# Side-chain edits in a minibinder against RuvC

The site on the crossover junction endodeoxyribonuclease RuvC from Bradymonadales poses a mixed chemical problem. Exposed aromatic and aliphatic side chains lie among charged residues and backbone polar groups, so a binder must cover greasy surface without stranding hydrogen-bonding partners.

Target sequence: MLVLGIDPGSRYTGYGVVRKNGSELVYVASGRINAARAGELSARLPVIYEGIREIIETYTPEQCAVESIFFAKNAMSSLKLGHARGVALLALSMADIPLSEYPPTSIKQAVAGHGHAKKDEVQQMVKLTLKLRGELAEDAADALAVAICHCQFAGFAERLR

Starting design, a 63-residue minibinder: SLEEELDEIMRIKQSIGDKIDELFAPLDPSSPKFIKLYIKSQSKNNSIIRKAVQAKIEEAKNQ

All structures and outcomes here are computed predictions for the binding interface, not measurements.

The binder meets the target with two helices and their connecting loop. Helix 1 passes target Leu128 and Ser23, the loop lies beside target Phe156, and helix 2 runs across target Phe153 toward Ala112. Each candidate is made from, and compared with, the working design, meaning the best design so far. Edits always name binder residues.

## p.Phe24Ile/p.Phe34Leu

Our calculations indicate that p.Phe24Ile/p.Phe34Leu strongly disfavors complex formation. Binder Phe24 in helix 1 and Phe34 in helix 2 both rest against target Phe156. Smaller aliphatic side chains may fail to replace that aromatic packing, although the candidate yields no reliable bound structure to inspect.

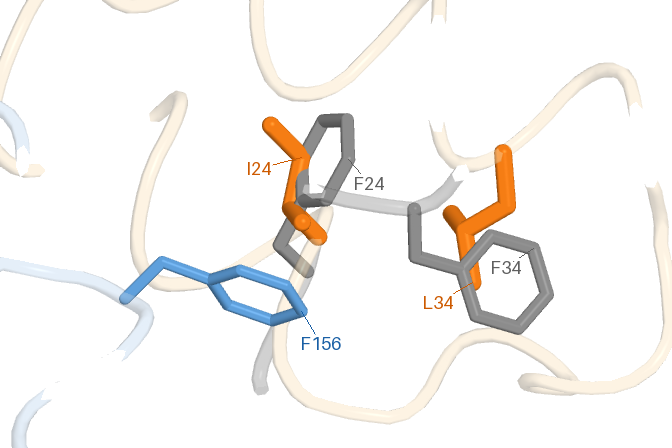
Edits p.Phe24Ile/p.Phe34Leu are overlaid on the earlier pose, with old side chains gray, new ones orange and target Phe156 blue. Only one of the repeated predictions is pictured each time, with dashes for its possible hydrogen bonds; the text goes by what most predictions agree on, which may be fewer bonds.

## p.Leu27Tyr/p.Pro29Trp

Incorporating p.Leu27Tyr/p.Pro29Trp is expected to reduce affinity sharply. In the binder loop, Leu27 contacts target Phe156, while Pro29 fits against target Phe156, Arg159 and Leu160. The candidate cannot be placed with confidence. Bulky rings may crowd this corner, and losing proline may loosen the loop.

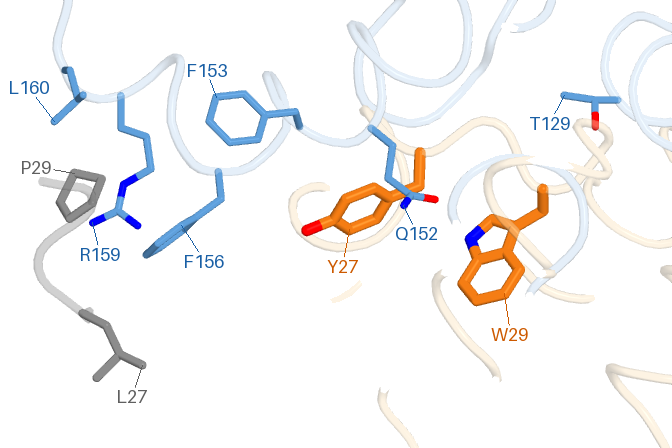
Edits p.Leu27Tyr/p.Pro29Trp are overlaid on the earlier pose near target Phe156, Arg159 and Leu160.

## p.Asp28Leu/p.Ile39Val

Applied to this binder, p.Asp28Leu/p.Ile39Val is predicted to be detrimental to binding. Loop residue Asp28 only grazes target Phe156, whereas Ile39 in helix 2 leans on target Phe153. The new contacts are uncertain, but valine offers less packing surface, and leucine may be poorly suited to a largely exposed loop position.

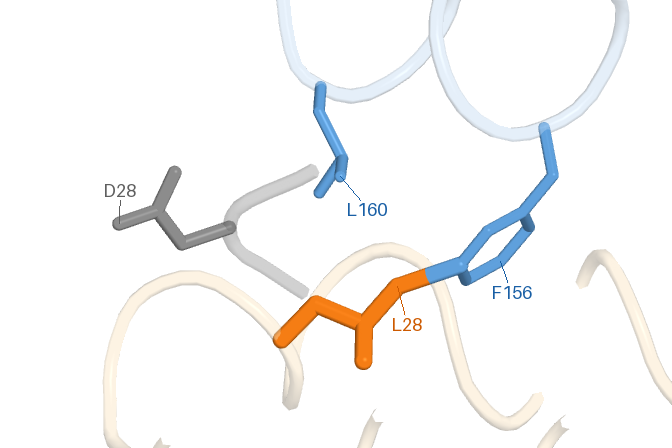
Edit p.Asp28Leu is shown with target Phe156 and Leu160.

## p.Leu27Ser/p.Tyr38Val

The binder with p.Leu27Ser/p.Tyr38Val is a much weaker predicted hit than the working design. Binder Leu27 and helix 2 residue Tyr38 both help enclose target Phe156. No dependable pose emerges, and shortening both side chains plausibly leaves that ring poorly covered.

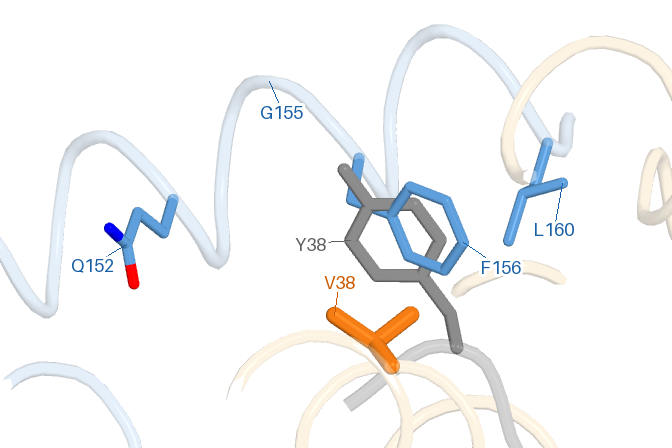
Edit p.Tyr38Val is shown with target Gln152, Gly155 and Phe156.

## p.Leu27Ile/p.Phe34Ile

Relative to the working design, p.Leu27Ile/p.Phe34Ile is predicted to bind far worse. Both original residues touch target Phe156, and their replacements have no trustworthy placement. Isoleucine preserves hydrophobicity but branches close to the backbone, so the result suggests that shape matters here too.

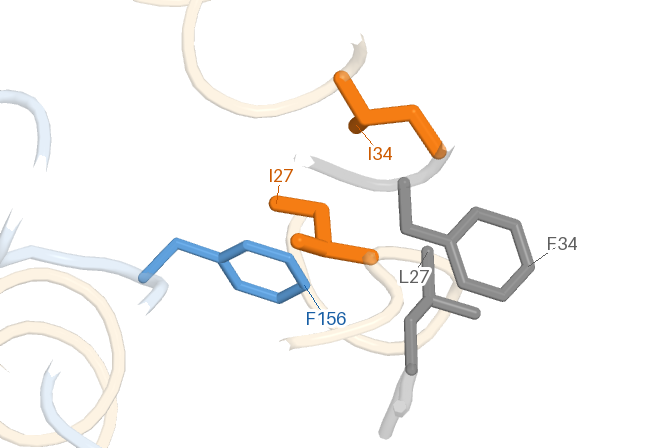
Edits p.Leu27Ile/p.Phe34Ile are overlaid on the earlier pose beside target Phe156.

## p.Gln42Lys/p.Ser43Val

Our model suggests that p.Gln42Lys/p.Ser43Val greatly enhances recognition of the target. In helix 2, position 42 shifts its packing from target Gln152 to Phe153. Binder Val43 gives up serine's hydrogen bond to target Gln109 but still touches that residue, and also reaches target Phe153. Elsewhere, binder Asp18 gains backbone-mediated hydrogen bonding with target Ser23, binder Gln14 loses its bond to that serine, and binder Ile35 meets target Ala157.

Covering target Phe153 with valine's methyl groups and lysine's hydrocarbon stem may explain the gain, though neither edit is isolated. Both are carried forward.

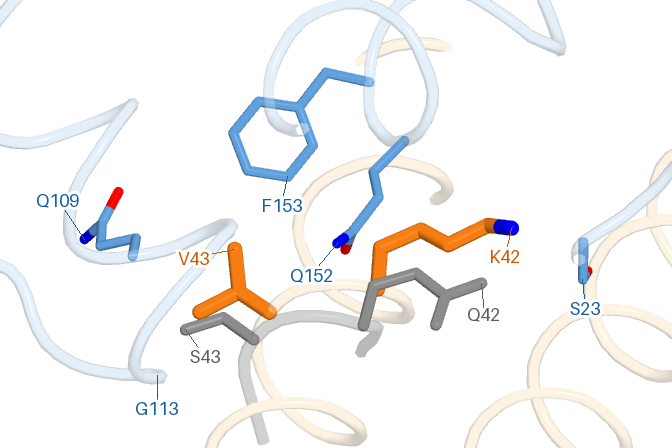
Edits p.Gln42Lys/p.Ser43Val are shown with target Gln109, Gln152 and Phe153.

## p.Phe24Arg/p.Leu27Val

Our calculations indicate that p.Phe24Arg/p.Leu27Val heavily disfavors complex formation. Binder Phe24 and Leu27 supply nonpolar surface to target Phe156. The candidate's binding mode is unresolved, but introducing a charge while shortening its neighbor probably disrupts this hydrophobic cluster.

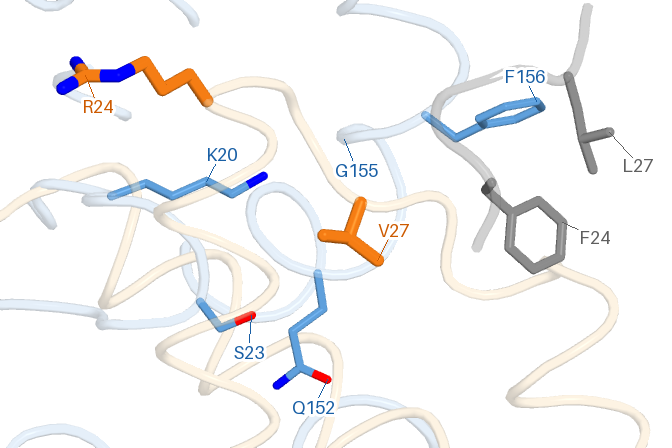
Edits p.Phe24Arg/p.Leu27Val are overlaid on the earlier pose near target Gly155 and Phe156.

## p.Arg50Leu/p.Ile57Tyr

Incorporating p.Arg50Leu/p.Ile57Tyr is expected to leave affinity about the same. In helix 2, Arg50 hydrogen-bonds to the backbone of target Ala112 and lies against target Ala112 and His114. Leucine loses the bond and contacts target Ala112 and Gly113. Binder Tyr57 settles on target Gln124, which isoleucine scarcely reaches.

Hydrogen bonds around target Gln109 also rearrange, and binder Met10 loses contact with target Met125. Gains and losses appear to cancel, and neither edit is kept.

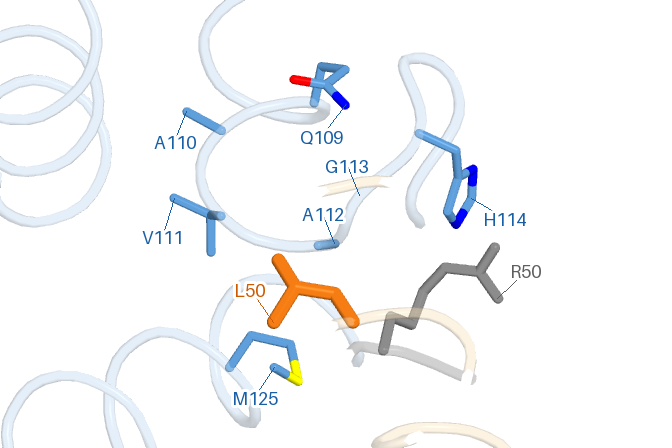
Edit p.Arg50Leu is shown with target Ala112, Gly113 and His114.

## p.Lys42Arg/p.Arg50Phe

Applied to this binder, p.Lys42Arg/p.Arg50Phe is predicted to be beneficial for binding. Binder Arg42 retains lysine's contact with target Phe153. Binder Phe50 forfeits the backbone hydrogen bond but extends its packing from target Ala112 and His114 to Glu121 and Met125. A broad ring may cover this patch better than arginine or leucine, although position 42 could also contribute. This candidate becomes the working design.

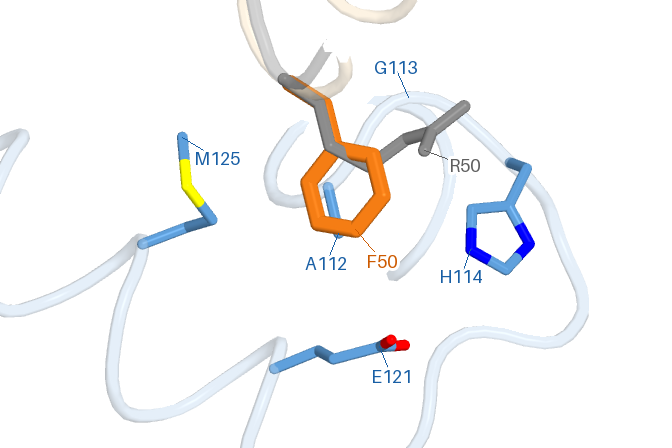
Edit p.Arg50Phe is shown with target Ala112, His114, Glu121 and Met125.

## p.Asp18Asn/p.Phe24Asn

The binder with p.Asp18Asn/p.Phe24Asn is a far weaker predicted hit than the working design. In helix 1, Asp18 hydrogen-bonds to target Ser23, while Phe24 contacts target Phe156 and bonds through its backbone to target Arg159. No reliable complex is obtained. Neutralizing the carboxylate, removing the ring, or both could be responsible.

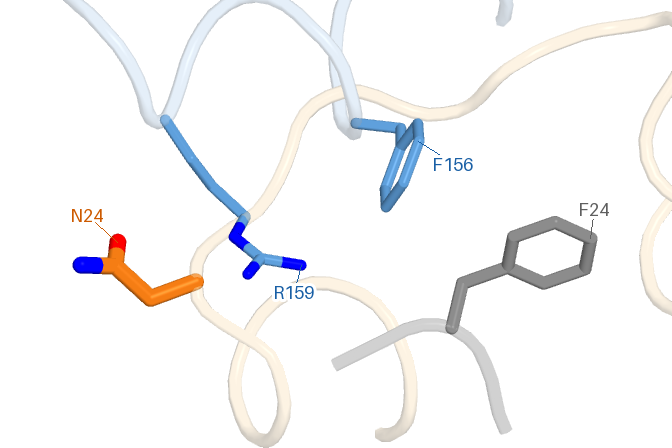
Edit p.Phe24Asn is overlaid on the earlier pose beside target Phe156 and Arg159.

## p.Gln14Asn/p.Asn46Ser

Relative to the working design, p.Gln14Asn/p.Asn46Ser is predicted to bind better. In helix 1, Asn14 keeps glutamine's contact with target Ser23 but no longer reaches target Glu24. In helix 2, Ser46 preserves hydrogen bonds to target Gln152 and the Ala110 backbone, while losing packing against target Ala110 and a bond to the target Gln109 backbone. These contacts do not explain the improvement, though shorter side chains may be less costly to immobilize. Both edits are carried forward.

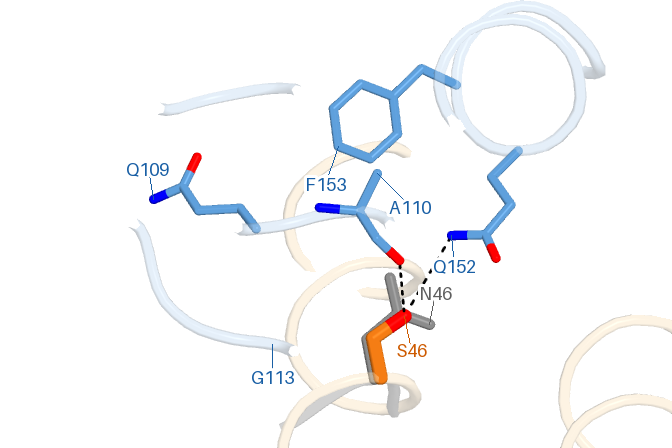
Edit p.Asn46Ser is shown with target Gln109, Ala110 and Gln152.

## p.Ala25Tyr/p.Arg42Glu

Our model suggests that p.Ala25Tyr/p.Arg42Glu severely hinders recognition of the target. Binder Ala25, late in helix 1, bonds through its backbone to target Arg159, and binder Arg42 lies on target Phe153. With no credible pose, the cause is uncertain. A carboxylate may suit that aromatic surface poorly, or tyrosine may disturb the turn into the loop.

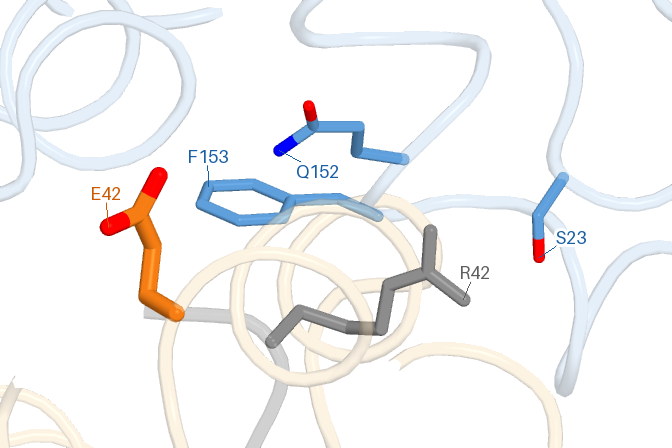
Edit p.Arg42Glu is overlaid on the earlier pose near target Gln152 and Phe153.

## p.Leu27His/p.Asp28Ile

Our calculations indicate that p.Leu27His/p.Asp28Ile strongly disfavors complex formation. Binder Leu27 contacts target Phe156 and offers its backbone to target Arg159, while binder Asp28 is peripheral. The new arrangement is unresolved. The pair makes the packing position more polar and its neighbor greasy, which may upset the loop.

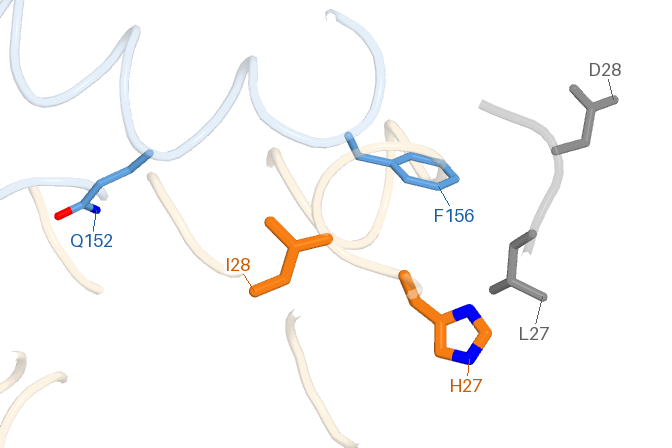
Edits p.Leu27His/p.Asp28Ile are overlaid on the earlier pose near target Gln152 and Phe156.

## p.Met10Ser/p.Arg42Leu

Incorporating p.Met10Ser/p.Arg42Leu is expected to reduce affinity greatly. Binder Met10 in helix 1 spans target Met125, Leu128 and Thr129, a surface that serine is probably too small to cover. Leucine lacks the reach and positive charge that binder Arg42 brings to target Phe153. Either loss could matter, and the candidate cannot be reliably positioned.

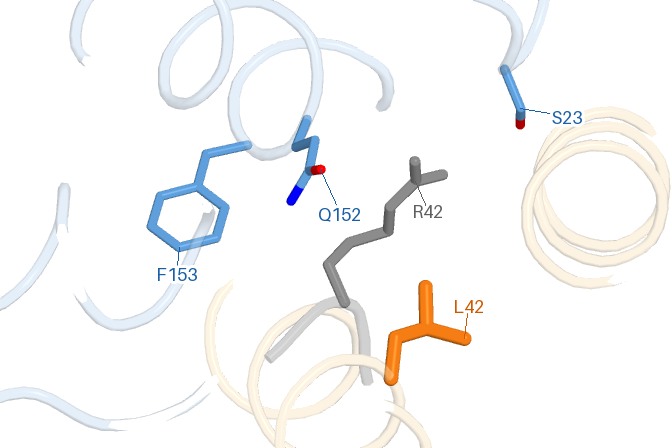
Edit p.Arg42Leu is overlaid on the earlier pose near target Ser23, Gln152 and Phe153.

## p.Gly17Gln/p.Ser46Phe

Applied to this binder, p.Gly17Gln/p.Ser46Phe is predicted to be highly detrimental to binding. Binder Gly17 in helix 1 just brushes target Ser23, and binder Ser46 bonds to target Ala110 and Gln152. Phenylalanine cannot replace the hydroxyl's bonding, and both edits add bulk. Crowding is plausible, but no dependable structure confirms it.

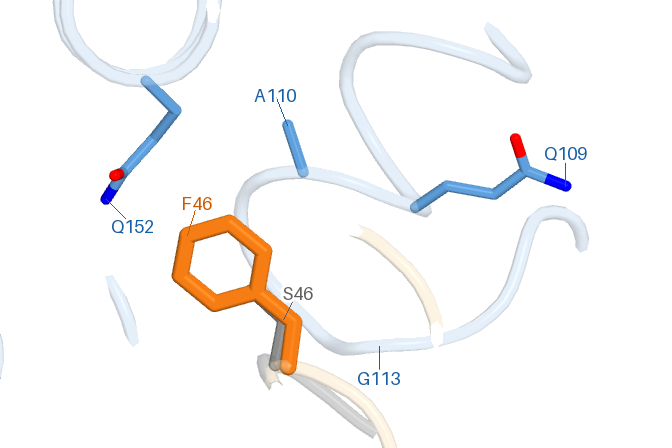
Edit p.Ser46Phe is shown with target Gln109, Ala110 and Gln152.

## p.Arg42Lys/p.Phe50Tyr

The binder with p.Arg42Lys/p.Phe50Tyr is predicted to be a hit comparable to the working design. Binder Lys42 still meets target Phe153, and binder Tyr50 keeps phenylalanine's contacts while adding a hydrogen bond to target Glu121. Binder Gln54 also gains a bond to target Gln124. These bonds may merely repay the cost of displacing water. The working design is unchanged.

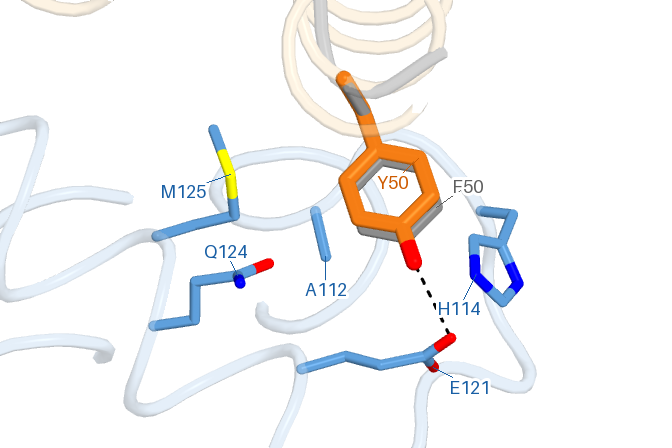
Edit p.Phe50Tyr is shown with target His114, Glu121, Gln124 and Met125.

## p.Asp18Tyr/p.Ile49Thr

Relative to the working design, p.Asp18Tyr/p.Ile49Thr is predicted to bind much worse. Binder Asp18 hydrogen-bonds with both the side chain and backbone of target Ser23, while Ile49 in helix 2 hardly reaches target Met125. The new contacts cannot be assigned. Tyrosine may be too large for the polar contact, and threonine may destabilize the helix.

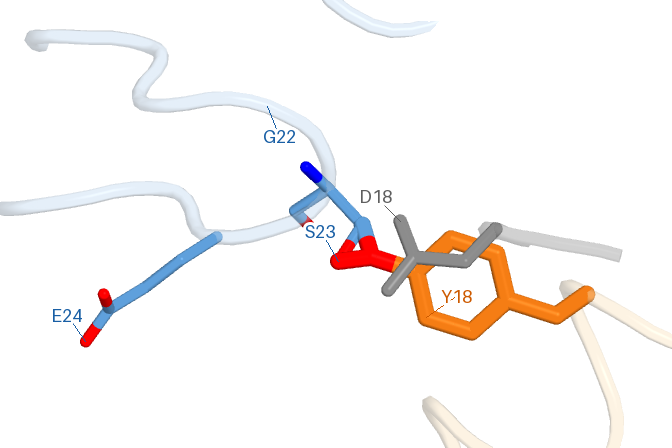
Edit p.Asp18Tyr is shown with target Gly22, Ser23 and Glu24.

## p.Gln14Asn/p.Gln42Arg/p.Ser43Val/p.Asn46Ser/p.Arg50Phe

The best design overall carries these edits. It has a confidently modelled interface and is predicted to bind far better than the starting design.

Final sequence: SLEEELDEIMRIKNSIGDKIDELFAPLDPSSPKFIKLYIKSRVKNSSIIFKAVQAKIEEAKNQ

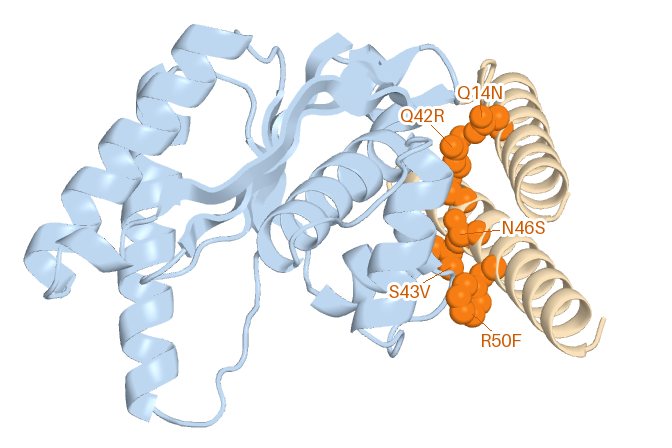
The whole final complex is shown with the target pale blue, the binder pale orange and side chains that differ from the start as orange spheres.

The predictions favor a closely fitted hydrophobic enclosure for target Phe156, formed by binder Phe24, Leu27, Pro29, Phe34, Ile35 and Tyr38. Every candidate that alters this group fares far worse, even with nonpolar replacements. At target Phe153, they favor aliphatic binder Ile39 and Val43 beside a long, positively charged residue at position 42. An aromatic ring at binder position 50 suits target Ala112, His114, Glu121 and Met125, with binder Met10 covering the adjoining surface.

For polar contacts, the predictions favor compact side chains: binder Asn14 and Asp18 at target Ser23, and binder Ser46 at target Ala110 and Gln152. Because the edits come in pairs, each positional preference remains an inference. On that basis, the changes to avoid are reshaping the enclosure around target Phe156, adding bulky rings at binder positions 18 or 46, shrinking binder Met10, and placing an acidic or shorter aliphatic side chain at binder position 42.